The target is a NifU N-terminal domain protein from the Patescibacteria group, with this sequence: MDSYYRENILDHYKNPRNFGKLNKPTAGLKLFNSACGDVISMEVKTETASSSGKTIADIKFQGEGCAVSMASASLLTAYAKGKKITDILSLGTEDVLKLLGINLTPSRLKCALLPLETLQKTLLQIKNGNSNK

The starting design is a 74-residue minibinder: PRERPLTPRERRQWERAYRLEREMASERAAKLRRAIEEARRAGDRRRERELRNWLAAVLGEFAEIAAELMEELQ

Co-folded model of the target and the binder:
């Protein structure tokens, strides 16, 4: 039987990785989920690899939410560092659940997905245009 | 689901998670209550309503989490 509050989840929300702000981000975004009251902000710095396109050189998040949403942000940002933007844009629900290593109720799932939505929208600013590079 | 009782280690993890969720919700609620008072003093009725809805969502989320965690104890 799976529990939401496995050791990995507790660790990531007690000791969030990549928590904070970047000095000179390429792009940033803050999203609020009014249904659960969670808020997540993301800041990313990208660099252009030669033929591979852009990668995430650094990433930070801040936010307020339940343990699952905060752990999701911590796990996602740790995973995303060093990855291509296109790889992160292709992630979905199953990938978030795999990072968390747990099953969630539908109501918890909405909160767990807010960090992914925030990161993907942040990256779309960069892919689509004229953000700081 | 919740068919198997928690081990003692799992119960301690559950208790830590519950305390942390409660502390996080309490801190978030306190910040929102201060922001509500500021909006009310400024006469910003739209902002005040938005903040009150946000506070309700925060408290409701904690209530759901607490209920789910209590089910795991059984």
């Amino acid at each position: 039987m799976d529990s939401y509050y496995r050791e990995n989840i507790l660790d990531h929300y007690k000791n969030p990785r990549n928590f904070g702000k970047l000095n000179k981000p390429t792009a940033g975004l803050k999203l609020f989920n009014s249904a659960c009251g969670d808020v997540i902000s993301m800041e990313v710095k990208t660099e252009t690899a030669s033929s591979s396109g852009k990668t995430i050189a650094d990433i930070k998040f801040q936010g307020e939410g339940c343990a699952v949403s905060m752990a999701s942000a911590s796990l996602l940002t740790a995973y995303a560092k060093g990855k291509k933007i296109t790889d992160i844009l292709s992630l979905g629900t199953e990938d978030v659940l795999k990072l968390l290593g747990i099953n969630l109720t539908p109501s918890r799932l909405k909160c767990a997905l807010l960090p992914l939505e925030t990161l993907q929208k942040t990256l779309l600013q960069i892919k689509n245009g004229n953000s700081n590079k | 689901p919740r068919e198997r009782p928690l081990t003692p280690r799992e119960r301690r993890q559950w208790e830590r998670a519950y305390r942390l969720e409660r502390e996080m919700a309490s801190e978030r609620a306190a910040k929102l209550r201060r922001a509500i008072e500021e909006a009310r003093r400024a006469g910003d009725r739209r902002r005040e309503r938005e903040l009150r809805n946000w506070l309700a969502a925060v408290l409701g989320e904690f209530a759901e989490i607490a209920a789910e965690l209590m089910e795991e104890l059984q």

The binder lays two helices across the site. Helix 1 runs past the target's Tyr5, Tyr13 and Lys14 to its Cys66 and Ala67. Helix 2 covers the target's Phe32, Cys36 and Gly37 and reaches its Arg108. All structures and outcomes here come from comparing computer predictions, with nothing measured. Each trial builds on the best design so far, the baseline, which only an improvement replaces.

Trial 1: What happens on changing the binder's glutamate 21 to alanine?

Result: Predicted affinity falls sharply. Glu21, on helix 1, rests against the target's Cys66 and Ala67 and hydrogen-bonds to the Ala67 backbone. Alanine cannot make that bond, which may be why the model finds no reliable placement for the binder.

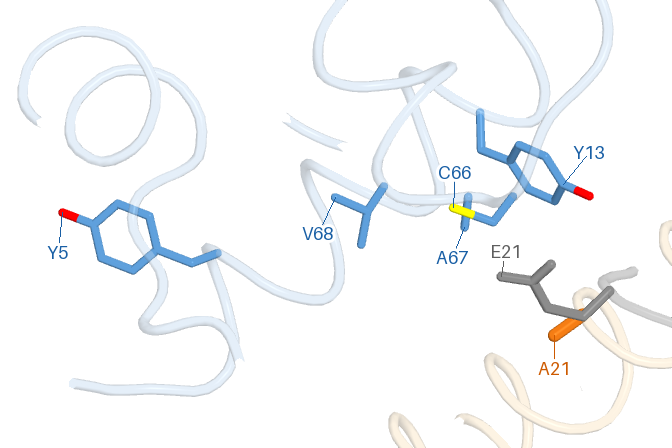
Glutamate 21 (old side chain, gray) to alanine (new, orange), with target residues in blue, including Cys66 and Ala67. Throughout, dashed lines are the polar contacts of just the one model drawn; the text goes by what most predictions agree on, which may be fewer bonds.

Trial 2: What about glutamate 21 to aspartate?

Result: Computed binding goes down, and the binder's placement is uncertain. Aspartate keeps the charge but is one carbon shorter, suggesting that reach toward the target's backbone matters too.

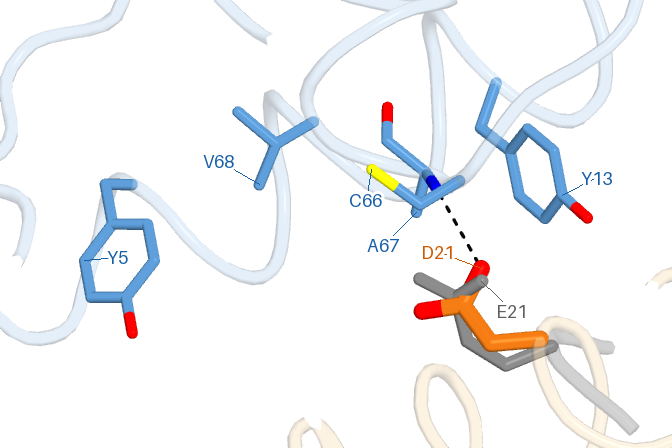
Glutamate 21 to aspartate, near the target's Cys66 and Ala67.

Trial 3: How does leucine 20 to valine fare?

Result: Predicted affinity is about level. Leu20, on helix 1, lies against the target's Tyr13 and Lys14, whereas valine only grazes its Leu10. That packing seems dispensable here, but without a gain, leucine stays.

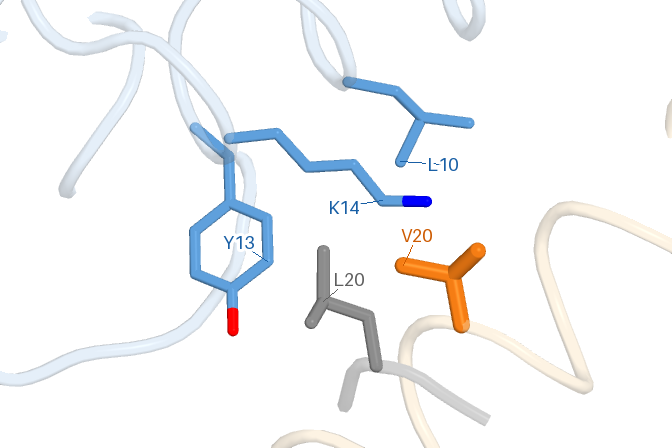
Leucine 20 to valine, with the target's Leu10, Tyr13 and Lys14.

Trial 4: What comes of pairing alanine 17 to lysine with glutamate 61 to aspartate?

Result: The design is far less likely to bind, by the model. In the baseline, Ala17 touches the target's Tyr5, and Glu61, on helix 2, meets its Cys36 and Cys66. The variant has no dependable bound structure. A long, charged lysine may fit poorly in alanine's space, but this trial cannot separate the substitutions.

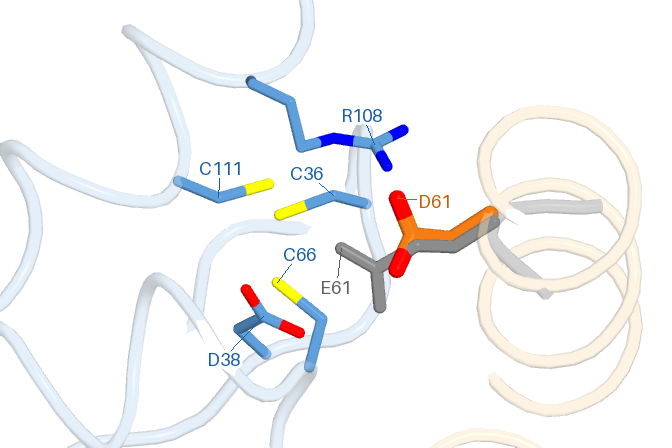
Glutamate 61 to aspartate, overlaid on the earlier pose, with the target's Cys36, Cys66 and Arg108.

Trial 5: What does proline 1 to asparagine do?

Result: Computed binding is essentially unchanged. Neither residue makes lasting contact with the target from this loop at the start of the binder, and proline remains.

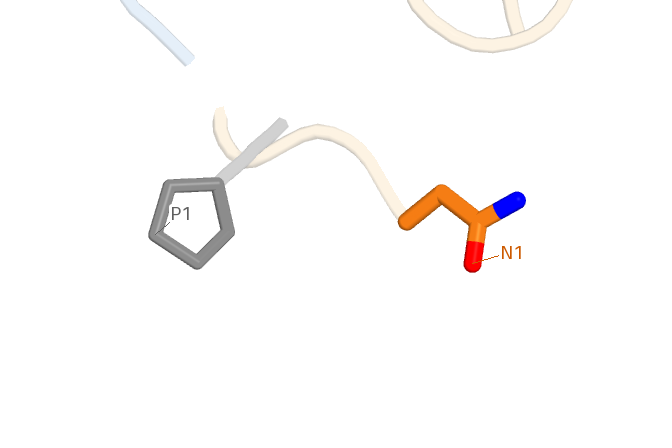
Proline 1 to asparagine, with the old binder overlaid on the new pose and no target residue close enough to draw.

Trial 6: How do methionine 24 to serine and leucine 69 to serine fare together?

Result: Predicted affinity falls. Met24, on helix 1, leans on the target's Tyr13, while Leu69, on helix 2, just brushes its Tyr5. With two serines, the model cannot place the binder reliably. Lost hydrophobic surface or less stable helices could be responsible, at either position.

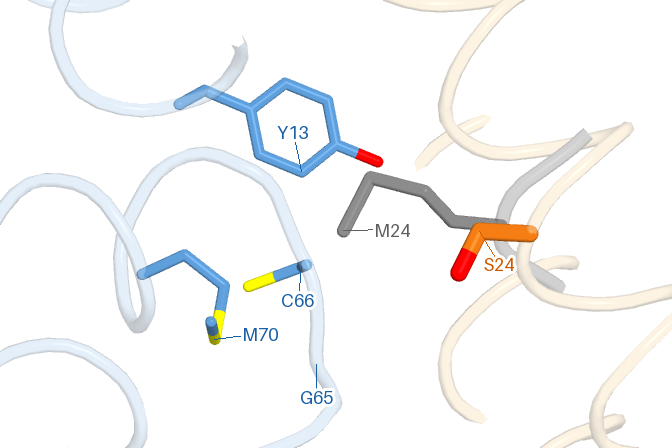
Methionine 24 to serine, near the target's Tyr13 and Cys66.

Trial 7: What is the effect of glutamine 13 to threonine?

Result: Computed binding goes up. Gln13, on helix 1, only skims the target's Tyr5, Arg6, Glu7 and Leu10. Threonine settles against Arg6 and Glu7 and hydrogen-bonds to the latter. Its short side chain probably holds a hydroxyl in place with little flexibility to lose. Thr13 joins the baseline.

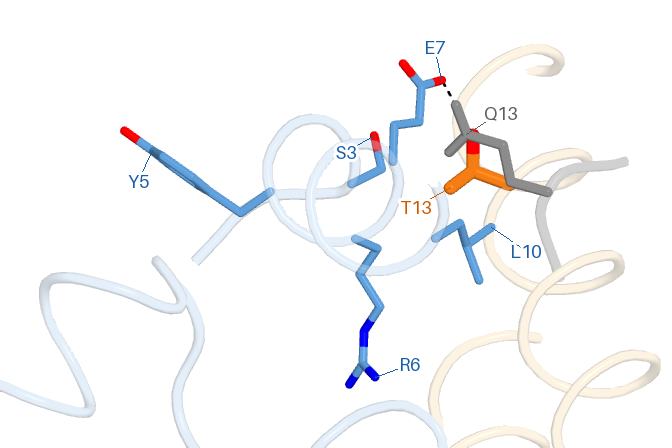
Glutamine 13 to threonine, beside the target's Arg6 and Glu7.

Trial 8: What follows from glutamate 21 to proline plus methionine 24 to valine?

Result: Predicted affinity drops steeply, and no trustworthy complex emerges. Proline cannot reproduce Glu21's bond to the target's Ala67 and tends to break helices. Valine has less reach than methionine toward the target's Tyr13 and Cys66. Earlier trials cast suspicion on position 21, though both substitutions may contribute.

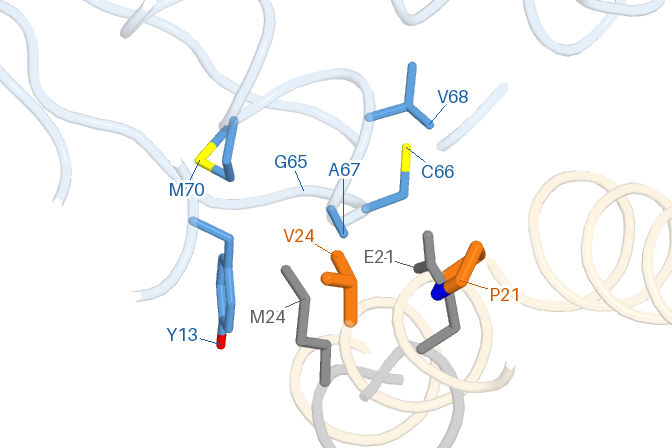
Glutamate 21 to proline and methionine 24 to valine, overlaid on the earlier pose, with the target's Tyr13, Cys66 and Ala67.

Trial 9: What about tryptophan 14 to tyrosine with glutamate 61 to aspartate?

Result: By the model, this design is more likely to bind. On helix 1, Trp14 touched the target's Arg6, and tyrosine meets its Tyr5 instead. Asp61 gives up the target's Cys66, stays by its Cys36 and negatively charged Asp38, and gains a salt bridge to its Arg108. The binder's Arg28 also trades contact with the target's Gly65 for a salt bridge to the target's Glu64.

Both substitutions enter the baseline, with neither isolated as the cause. That Asp61 is tolerated here points to Lys17 as the likelier problem in trial 4.

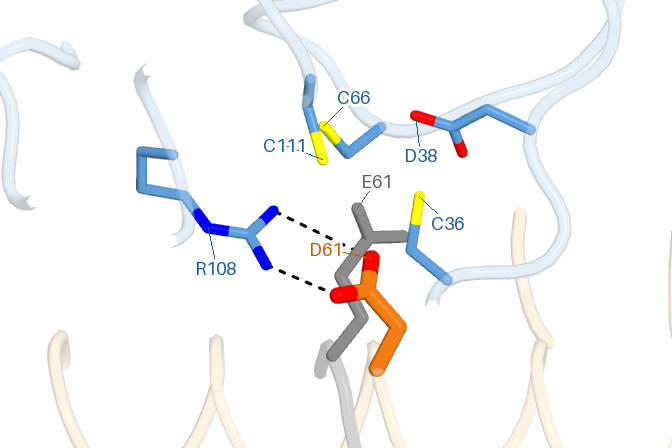
Glutamate 61 to aspartate, with the target's Cys36, Asp38 and Arg108.

Trial 10: What do alanine 57 to lysine and leucine 69 to methionine do on helix 2?

Result: Computed binding goes down a long way. Ala57 sits against the target's Cys36, while lysine instead reaches its Ser34 and hydrogen-bonds to that backbone. Position 69 touches the target's Tyr5 either way. Losing the close fit at Cys36 is a plausible cause, though it is not tested alone.

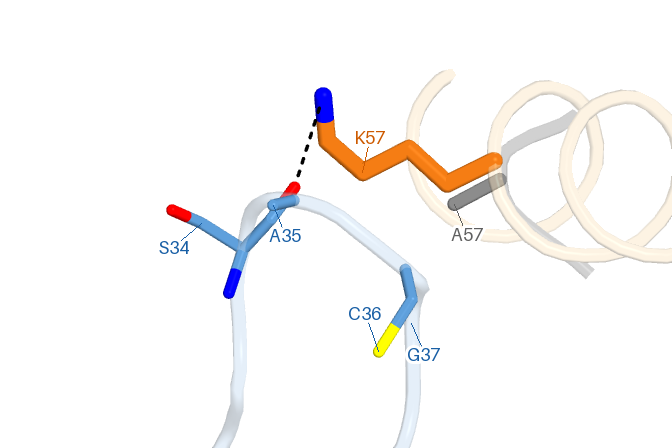
Alanine 57 to lysine, beside the target's Ser34 and Cys36.

Trial 11: How does aspartate 61 to asparagine compare?

Result: Predicted affinity holds roughly steady. Asparagine keeps contact with the target's Cys36 and replaces the salt bridge to its Arg108 with a hydrogen bond. Relief from repulsion by the target's Asp38 may offset the lost attraction. The baseline keeps Asp61.

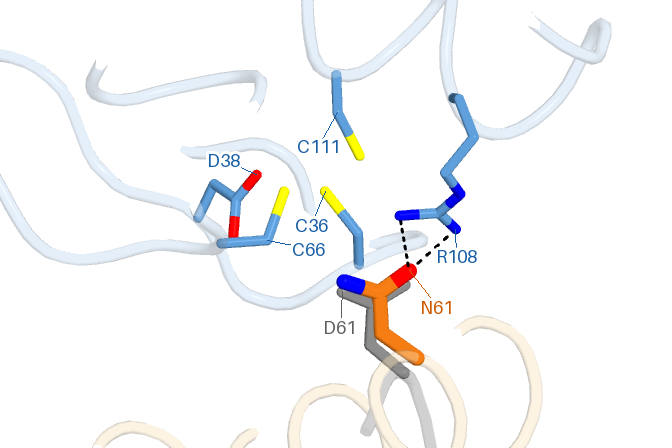
Aspartate 61 to asparagine, with the target's Cys36, Asp38 and Arg108.

Trial 12: And aspartate 61 to phenylalanine?

Result: The model finds binding much less likely. The ring touches the target's Cys36, Cys66, Ser107 and Cys111, but cannot form aspartate's salt bridge to its Arg108. The binder's Glu64 loses its own bridge to that arginine too. Extra packing appears to be a poor exchange for these polar partners.

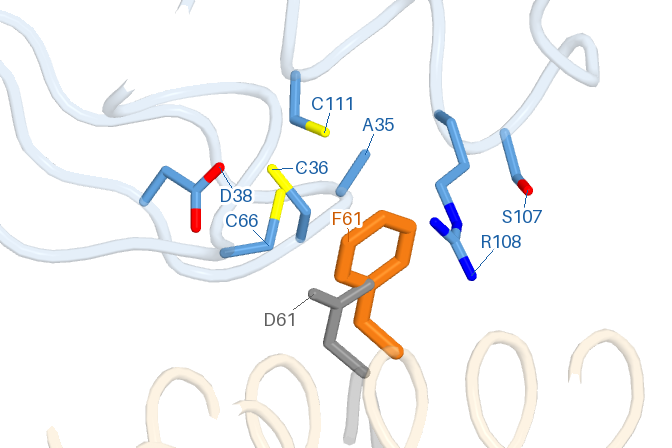
Aspartate 61 to phenylalanine, among the target's Cys36, Cys66, Arg108 and Cys111.

Trial 13: What happens with leucine 20 to glutamate and isoleucine 65 to valine?

Result: There is a large fall in predicted affinity. Glu20 meets the target's Leu10 and forms a salt bridge with its Lys14, but lacks leucine's contact with its Tyr13. On helix 2, Val65 touches the target's Arg108 as isoleucine did. The binder's Glu64 loses its bridge to Arg108, while its Glu68 gains one to the target's Arg6. These mixed changes do not clearly explain the fall.

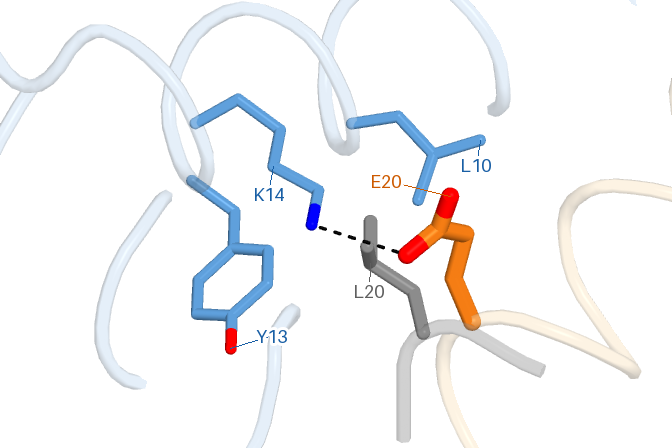
Leucine 20 to glutamate, with the target's Leu10, Tyr13 and Lys14.

Trial 14: What does isoleucine 65 to phenylalanine do?

Result: Computed binding goes down. Both side chains lie against the target's Arg108, but contacts shift elsewhere. Helix 2 picks up the target's Thr105 and Ser107, while on helix 1, Thr13 loses its hydrogen bond to the target's Glu7, and Ala17 and Leu20 part from the target's Leu10 and Lys14. The bulkier ring may nudge the whole binder.

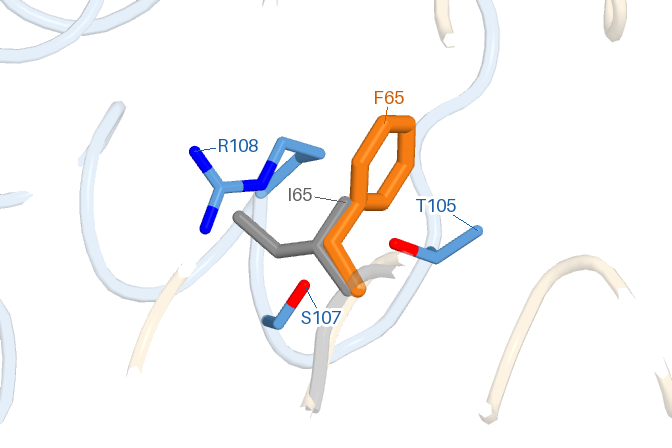
Isoleucine 65 to phenylalanine, with the old binder overlaid on the new pose, near the target's Thr105, Ser107 and Arg108.

Trial 15: How about alanine 17 to methionine with valine 58 to glutamine?

Result: Predicted affinity falls a great deal. Met17 keeps alanine's contact with the target's Leu10 but swaps its Tyr5 for its Arg6. On helix 2, Gln58 presses on the target's Gly37, which valine only grazed. The binder's Arg28 moves its hydrogen bond from the target's Gly37 to Gly65 and loses its salt bridge, and Ala57 leaves the target's Cys36. Either larger side chain could be crowding the interface.

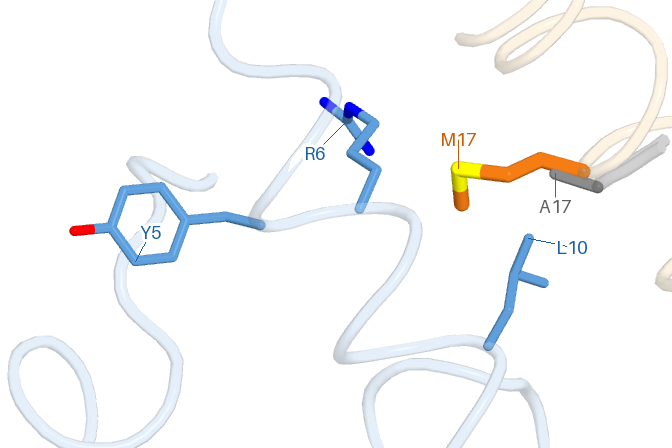
Alanine 17 to methionine, with the target's Tyr5, Arg6 and Leu10.

Trial 16: What comes of methionine 24 to glycine with aspartate 61 to asparagine?

Result: Predicted affinity rises. Gly24 keeps only a trace of methionine's contact with the target's Tyr13, and Asn61 again exchanges a salt bridge for a hydrogen bond to the target's Arg108. The binder's Glu68 now rests on that arginine, and its Arg28 shifts to the target's Gly65 backbone, giving up bonds to the target's Gly37 and Glu64.

Asn61 alone made little difference in trial 11, so the gain seems to need Gly24, by itself or in combination. Removing the side chain may let helix 1 settle differently. Both substitutions carry forward.

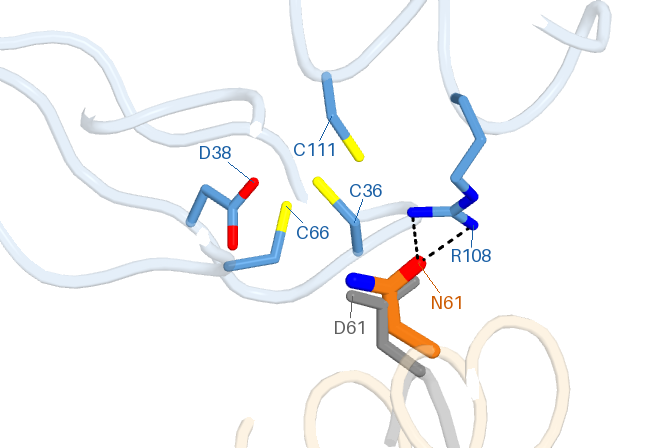
Aspartate 61 to asparagine, near the target's Cys36, Cys66 and Arg108.

Trial 17: What is the effect of tyrosine 14 to tryptophan plus asparagine 61 to methionine?

Result: The variant is less likely to bind, by the model. Tyr14, which in this baseline touches and hydrogen-bonds to the target's Arg6, gives way to a tryptophan against its Ser3. Met61 keeps the target's Cys36 but loses the bond to its Arg108, which also loses its salt bridge with the binder's Glu64 and its packing with Glu68. Lost polar contacts at either position could account for the decline.

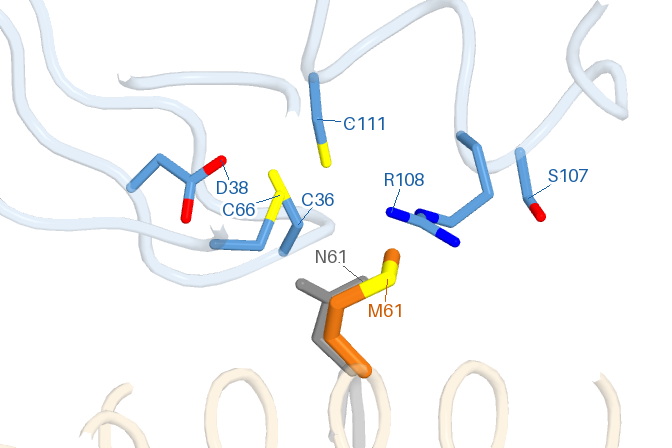
Asparagine 61 to methionine, with the target's Cys36, Ser107 and Arg108.

The best design in the series is that of trial 16, with predicted affinity far above the start. It carries Thr13, Tyr14, Gly24 and Asn61: PRERPLTPRERRTYERAYRLEREGASERAAKLRRAIEEARRAGDRRRERELRNWLAAVLGNFAEIAAELMEELQ

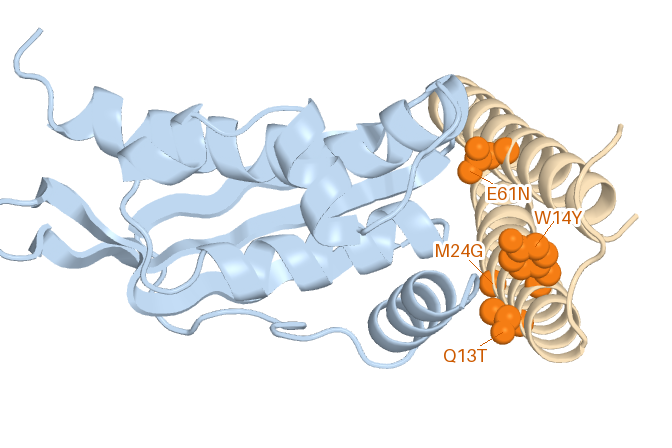
The final complex, with the target pale blue, the binder pale orange and side chains that differ from the start as orange spheres.

On helix 1, the predictions favor glutamate at 21, long enough to hydrogen-bond to the target's Ala67 backbone, and threonine at 13, bonding to the target's Glu7. Tyr14, by the target's Arg6, and Gly24 are each favored as part of a pair. Ala17 and Leu20 cover the target's Leu10, with valine tolerated at 20.

On helix 2, they favor a short polar residue at 61, asparagine or aspartate, between the target's Cys36 and Arg108. The binder's Glu64, Ile65 and Glu68 surround that arginine with charge and packing. The binder's Arg28 and Trp54 bond to the target's backbone at Gly65 and Gly37, though no trial tests them.

The predictions disfavor shortening Glu21 and putting phenylalanine at 61 or 65. On the weaker evidence of paired substitutions, they also disfavor long side chains at 17, 57 and 58, glutamate at 20 and methionine at 61.